# A helical minibinder against a TadE-like protein

The starting design is a 63-residue minibinder whose two helices lie along a largely hydrophobic helical stretch of a TadE-like domain-containing protein from Acetobacteraceae.

Target: MVRRLRSLLPRLGNRGAYALEFALLTPVFLTLVTMTMEIAWQLAIGAGLDHGTRVAARWASTGQSAPSGLSNSQYVARVIAQSSGMPIVATNLTVVTEAFSSISTLNGSGTAGLGNAGQIVRYRITYQSNALTPVGRSLVPNGLFRHTTSVVTRNEPYAIR

Starting design: SIPEKFSKVSNALSEYIKVYDEAVDDVLNGGDDDDIDKKIKKLKKLAKKIIKFLILLIKEVLQ

Folding the sequences together gives this model.
């Protein structure tokens, strides 16, 4: 086998072998570019999530309530999606809010909800983002990238729910 | 930092394109086989470097 391969190498020439190397290197390069694009997209989703969460936290800190027919968590998710500047789907958001009477209690668990006037509220947001590219779909379970963000804010002293 | 790692990936991708084009030109123009082989080895090394940084970025960003 080896001696017959050596006798065939002069007929292939070094240029034929290089053509095979480049044929293999091209799909590798395209995959790397596609992975880079996916990561850039997911970074933008994460930044949009963070921005939208800060907007929603400001809305909630004023003491406003969700419109009739929506829970406060559902409306917070809608505000996040609408204000993110990214194609974030509100139904893929998980919104957990906890209220605290003081900063010293943040190490533990708070009271569920958006809190009362002057209370401190911790927003824990999780988002399942669809992969943008086929390469990205293969990198994560079910083609979903998981993003998390957390924001802590104090409700206004006049917030009335 | 994520911006630094992303910049390194971008620079490595740009260098990959440059070296790839030079290697193809050398093959088409009858360039020296030792120079071509060095460029192909460099492309493989750059790909491994890019993969390594992309995996680190995925772990940092998406936990």
């Amino acid at each position: 086998m080896v001696r017959r391969l050596r006798s065939l190498l002069p007929r292939l020439g070094n240029r034929g072998a290089y053509a095979l190397e480049f044929a293999l290197l091209t799909p590798v390069f395209l995959t790397l570019v596609t992975m880079t694009m996916e990561i850039a997209w997911q970074l933008a989703i994460g930044a949009g999530l963070d921005h939208g969460t800060r907007v929603a936290a400001r809305w909630a800190s004023t003491g406003q309530s969700a419109p009739s027919g929506l829970s406060n968590s559902q409306y917070v998710a809608r505000v996040i999606a609408q204000s993110s500047g990214m194609p974030i789907v509100a139904t893929n958001l998980t919104v957990v809010t906890e209220a605290f009477s003081s900063i010293s209690t943040l190490n533990g668990s708070g009271t569920a909800g958006l809190g009362n006037a002057g209370q401190i509220v911790r927003y824990r947001i999780t988002y399942q983002s669809n992969a943008l590219t086929p390469v990205g779909r293969s990198l994560v379970p079910n083609g979903l990238f998981r993003h998390t963000t957390s924001v802590v804010t104090r409700n206004e002293p006049y917030a009335i729910r | 930092s994520i911006p630094e790692k992303f910049s390194k990936v971008s620079n490595a991708l740009s260098e990959y394109i440059k070296v790839y084009d030079e290697a193809v030109d050398d093959v088409l123009n009858g360039g020296d086989d030792d120079d071509i082989d060095k460029k192909i080895k460099k492309l493989k090394k750059l790909a491994k470097k890019i993969i390594k940084f992309l995996i680190l970025l995925i772990k940092e960003v998406l936990q």

At one end, binder Asp33 and Asp37 hydrogen-bond to target Tyr18. In the middle, binder Tyr20 rests on target Phe22, and Leu13 on target Phe29. Farther along, binder Phe6 and Leu54 cover target Thr36 and Ile39, and the tail reaches target Phe145. All structures and shifts in binding described here come from computation, not experiment.

## Candidate 1

Pro3→Phe + Leu62→Asn increases predicted affinity greatly. Leu62 packed against target Gln42 and Phe145; Asn62 lies against Val140 and Phe145 and hydrogen-bonds to the Arg146 backbone, as does neighbouring binder Gln63. Position 3 makes no lasting contact either way. Anchoring the tail to a target strand probably helps, though the changes are not separated. Both enter the running best.

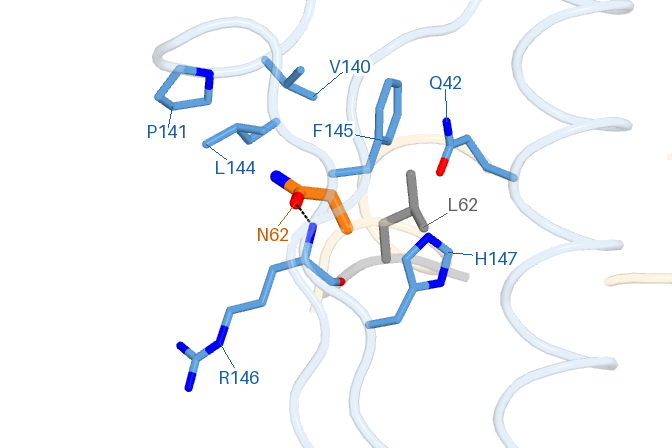
Leu62→Asn near target Val140, Phe145 and Arg146, with the old side chain gray, the new one orange and target residues blue. The close-ups each come from a single predicted structure, whose polar contacts are dashed; the description keeps to bonds found in a majority of the models.

## Candidate 2

Phe6→Leu + Leu13→Ala + Tyr20→Val is predicted to destabilize the complex severely, and no reliable binding arrangement emerges. The original side chains covered target Thr36, Ile39, Ala40, Phe29 and Phe22. Shrinking all three plausibly strips too much hydrophobic surface from the first helix.

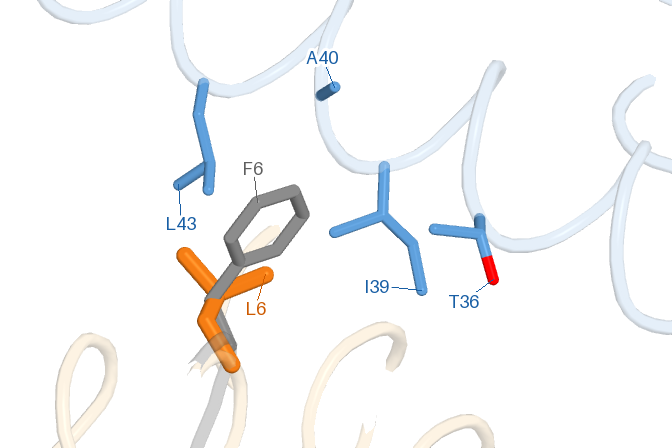
Phe6→Leu beside target Thr36, Ile39, Ala40 and Leu43.

## Candidate 3

With Leu57→Tyr + Asn62→Asp, predicted affinity decreases sharply. The binder cannot be placed with confidence, so explanations are tentative. Tyrosine may crowd target Ile39, where Leu57 packed, while aspartate brings charge beside target Val140 and Phe145 and lacks asparagine's hydrogen-bond donor.

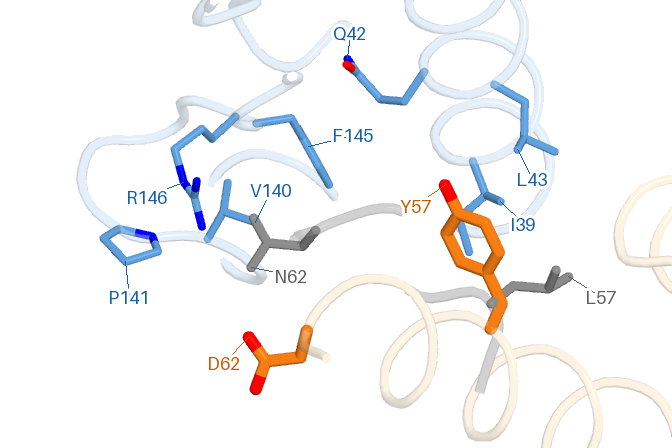
Leu57→Tyr + Asn62→Asp near target Ile39, Phe145 and Arg146.

## Candidate 4

Leu13→Phe + Leu57→Asn brings a large decrease in predicted affinity. Phe13 adds target Leu32 and Val33 to leucine's contacts, and Asn57 still meets target Ile39, now with a polar group. However, binder Val9 leaves target Thr36 and Gln63 loses its backbone pairing with target Arg146. The larger ring may gain local contacts at the expense of the overall fit.

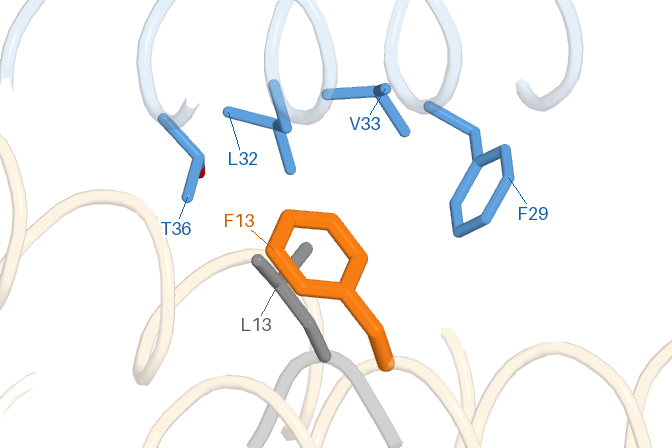
Leu13→Phe among target Phe29, Leu32, Val33 and Thr36.

## Candidate 5

Tyr16→Met + Asp37→Val + Asn62→Ala is predicted to destabilize the complex. Met16 and Val37 stay against target Phe29 and Tyr18, but cannot make their predecessors' hydrogen bonds to the target's Leu25 backbone and Tyr18. Ala62 only grazes the target strand, and Gln63 loses its backbone pairing there. The loosened tail is a plausible contributor.

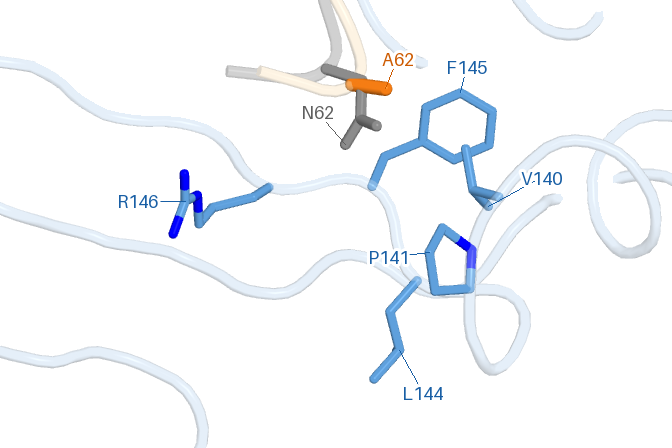
Asn62→Ala beside target Val140, Phe145 and Arg146.

## Candidate 6

Predicted affinity decreases with Val24→Asn + Lys44→Gly. Asn24 scarcely reaches target Phe22, against which valine packed, and Gly44 gives up the salt bridge to target Glu21. Glycine may also weaken the binder's second helix.

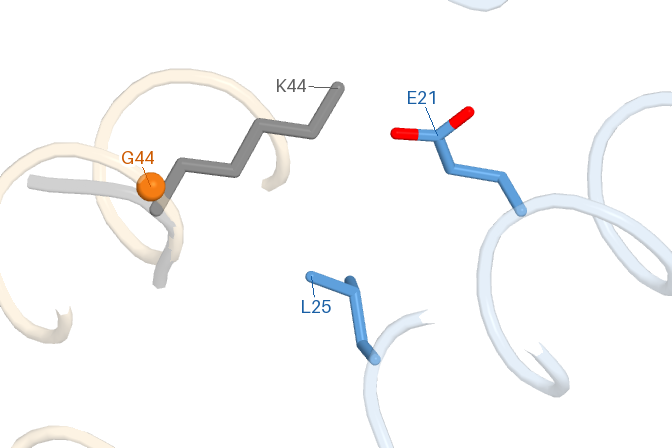
Lys44→Gly opposite target Glu21 and Leu25.

## Candidate 7

Ile51→Leu + Ile58→Val is predicted to stabilize the complex. Leu51 retains target Leu32 and adds Met35, while the smaller Val58 keeps target Ile39 and Leu139. Binder Asp37 loses its hydrogen bond to target Tyr18. The gain may reflect a more comfortable hydrophobic fit along the second helix, and both changes are carried forward.

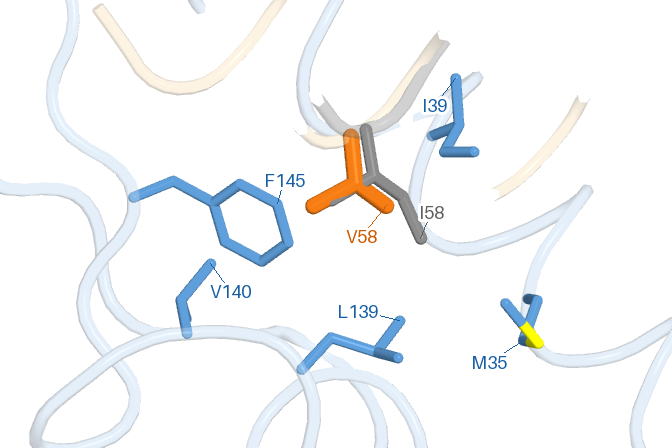
Ile58→Val beside target Ile39 and Leu139.

## Candidate 8

Asp33→Glu + Leu54→Phe decreases predicted affinity substantially. Glu33 still hydrogen-bonds to target Asn14 and, through backbone, to Tyr18. Phe54 loses leucine's contact with target Ile39, and binder Val9, Leu51 and Val58 each lose packing too. This suggests that the ring wedges a closely fitted region apart.

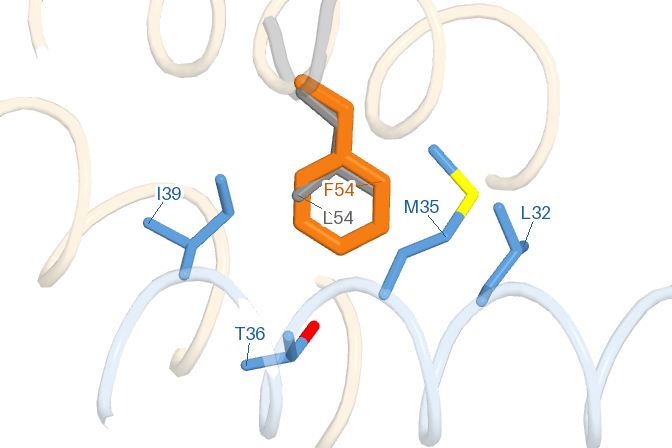
Leu54→Phe against target Leu32, Met35, Thr36 and Ile39.

## Candidate 9

For Val27→Ile + Ile36→His, predicted affinity decreases. Ile27 adds packing with target Ala19 and a backbone hydrogen bond to Arg15, while His36 stays on target Tyr18. Binder Val24, however, leaves target Phe22, and Asp33 loses its bond to Tyr18. With gains and losses mixed, the contacts offer no clear explanation.

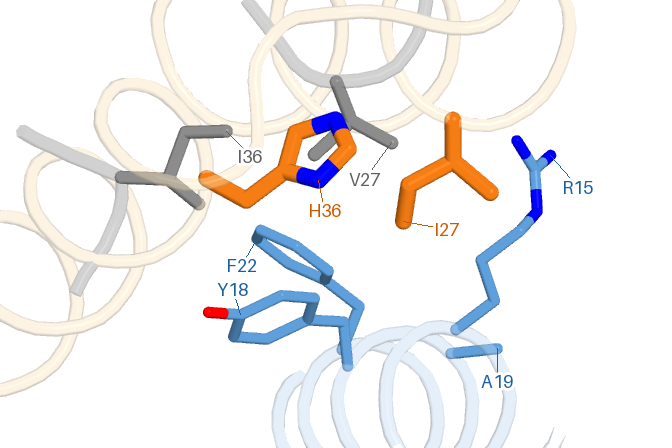
Val27→Ile + Ile36→His around target Arg15, Tyr18, Ala19 and Phe22.

## Candidate 10

Tyr16→Leu + Ala23→Ile + Asn62→Val is predicted to destabilize the complex strongly, leaving its geometry uncertain. Leu16 and Val62 lack the polar groups that bonded to the target backbone at Leu25 and Arg146. Isoleucine may also be too bulky where alanine met target Phe22.

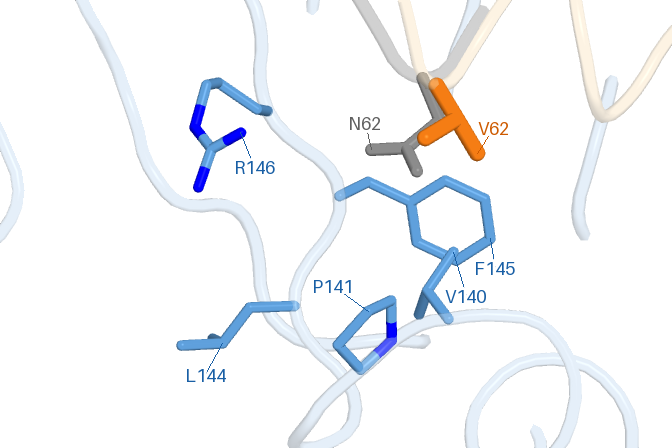
Asn62→Val near target Val140, Phe145 and Arg146.

## Candidate 11

Ile17→Val + Ala23→Phe + Leu28→Asp produces a steep decrease in predicted affinity. Val17 and Phe23 keep their target partners, Phe29 and Phe22, but Asp28 loses leucine's backbone hydrogen bond to target Arg15. Binder Val27 comes away from Phe22, and Val9 from target Thr36, as though the bulk at position 23 displaces the first helix.

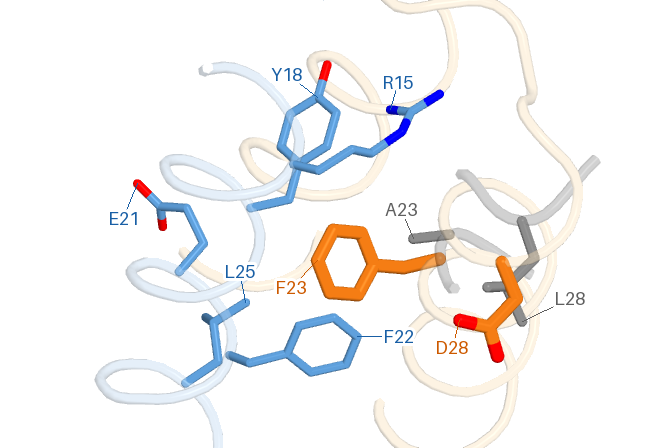
Ala23→Phe + Leu28→Asp near target Arg15, Tyr18 and Phe22.

## Candidate 12

Ile2→Glu + Asp37→His + Ile40→Leu leaves predicted affinity essentially unchanged, and the running best stands. Glu2 still touches target Leu43, and Leu40 matches isoleucine's packing on target Tyr18, Glu21 and Phe22. His37 has no persistent partner, but Asp37 was only brushing Tyr18. Binder Tyr16 and Asp33 lose hydrogen bonds to the target's Leu25 backbone and Tyr18, at no evident net cost.

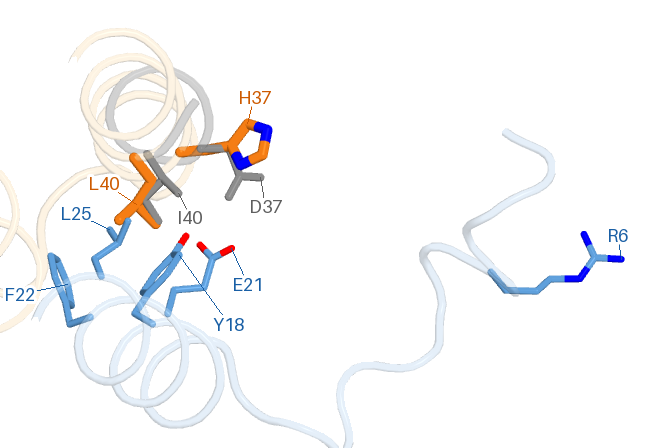
Asp37→His + Ile40→Leu near target Tyr18, Glu21 and Phe22.

## Candidate 13

Phe6→Trp + Ile50→Glu is predicted to destabilize the complex markedly. Trp6 adds target Leu43 to its contacts, but binder Val9 and Leu13 both leave target Thr36, suggesting that the larger ring lifts the helix. Glu50 meanwhile sets a charge against target Leu32, which isoleucine suited better chemically.

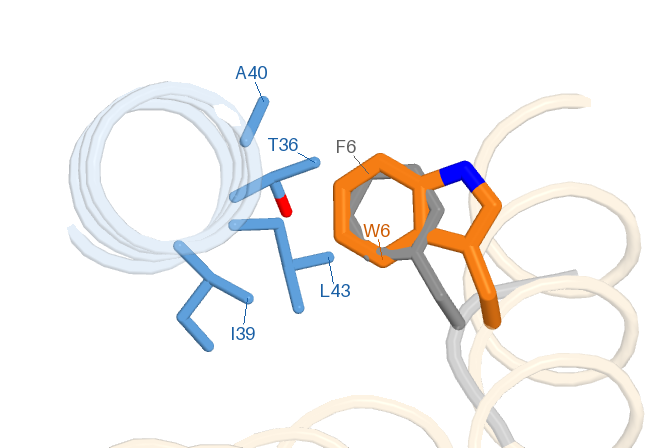
Phe6→Trp over target Thr36, Ile39, Ala40 and Leu43.

## Candidate 14

Under Tyr20→Ile + Gln63→Asp, predicted affinity decreases. Ile20 fails to hold target Phe22 as the tyrosine ring did. Asp63 forms a salt bridge with target Arg146 but loses glutamine's backbone hydrogen bonds to it. The exposed charge pair apparently cannot repay these losses.

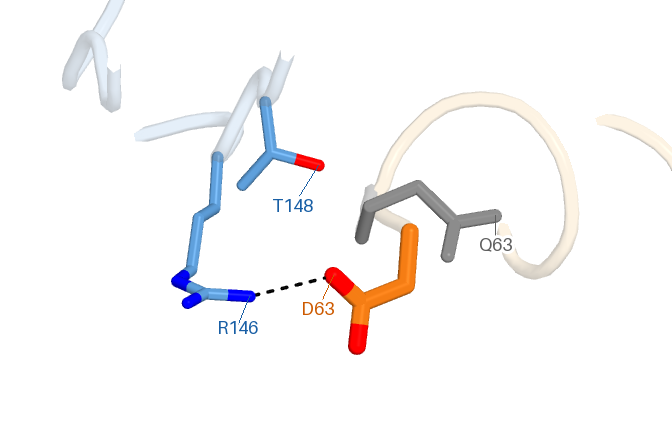
Gln63→Asp beside target Arg146 and Thr148.

## Candidate 15

A large predicted destabilization follows Val27→Ile + Asp33→Leu + Ile36→Trp. Ile27 is left skimming the target, and Leu33 packs against target Arg15 and Tyr18 without aspartate's hydrogen bonds to Asn14 and Tyr18. Trp36 gains target Phe22 and a hydrogen bond to Glu21, but binder Lys44 loses its salt bridge to that glutamate and Ile40 leaves Tyr18. Crowding probably compounds the loss of polar contacts.

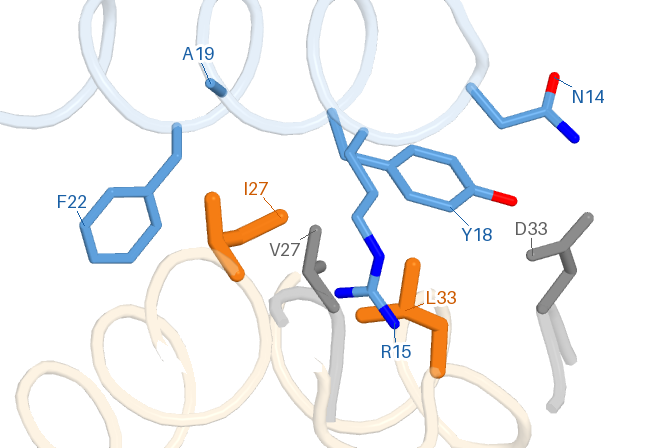
Val27→Ile + Asp33→Leu near target Asn14, Arg15 and Tyr18.

## Candidate 16

Tyr20→Phe + Ala47→Met + Leu51→Ala increases predicted affinity. Phe20 keeps a ring on target Phe22. Where Ala47 fell short, Met47 reaches target Leu25, Val28, Phe29 and Leu32, while Ala51 largely gives up leucine's packing on target Leu32 and Met35. The flexible methionine seems to fill a hydrophobic gap, perhaps helped by its smaller neighbour, although no change is tested alone. All three join the running best.

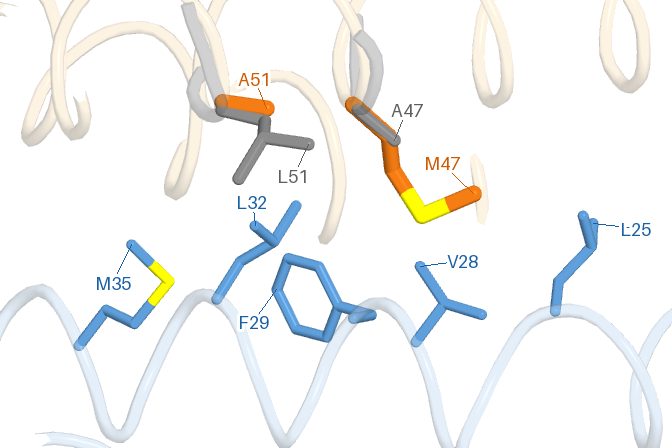
Ala47→Met + Leu51→Ala facing target Leu25, Val28, Phe29, Leu32 and Met35.

## Candidate 17

Asp37→Leu + Asn62→Ile is predicted to destabilize the complex, and the binder adopts a different pose. Leu37 packs on target Tyr18, but forfeits aspartate's hydrogen bond to it and a salt bridge to target Arg3. Ile62 has no stable contact where asparagine held the target strand. Losing polar anchors at both ends may allow the shift.

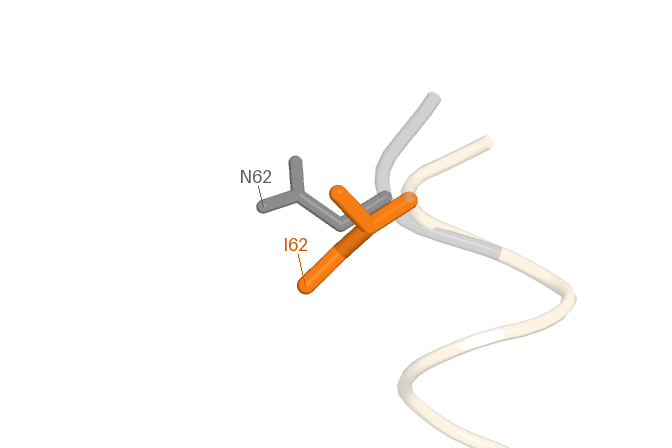
Asn62→Ile, with the old binder laid onto the new pose and no target residue close enough to draw.

## What the target asks of a binder

The best design overall is candidate 16, whose predicted affinity is far above that of the start and whose modelled interface is confident. It carries Pro3→Phe, Tyr20→Phe, Ala47→Met, Ile51→Ala, Ile58→Val and Leu62→Asn.

Final design: SIFEKFSKVSNALSEYIKVFDEAVDDVLNGGDDDDIDKKIKKLKKLMKKIAKFLILLVKEVNQ

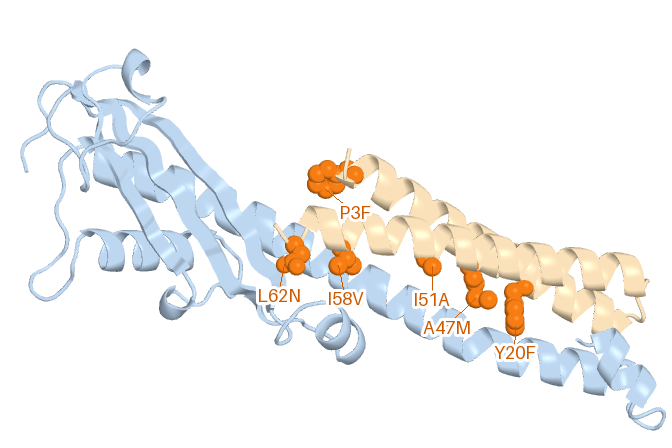
The whole final complex, with the target pale blue, the binder pale orange and side chains that differ from the start as orange spheres.

Because changes come in groups, preferences at single positions remain inferences. The predictions favor a closely sized hydrophobic face: binder Phe6, Leu13, Leu54, Leu57 and Val58 along target Phe29 to Ala40, an aromatic ring at position 20 and a small residue at 23 against target Phe22, and a long, flexible side chain at 47, paired with a small one at 51, over target Leu25 to Leu32.

Toward the ends, they favor polar anchors: binder Asp33 by target Asn14 and Tyr18, Lys44 opposite target Glu21, and Asn62 and Gln63 on the backbone of target Arg146. Binder positions 2, 37 and 40 appear more tolerant, and the Tyr16 hydrogen bond seems dispensable.

The predictions disfavor larger rings at binder positions 6, 13, 23 and 54, wholesale trimming of the first helix's hydrophobic face, polar replacements at 50 and 57, and exchanging Asn62 for an acidic or aliphatic residue.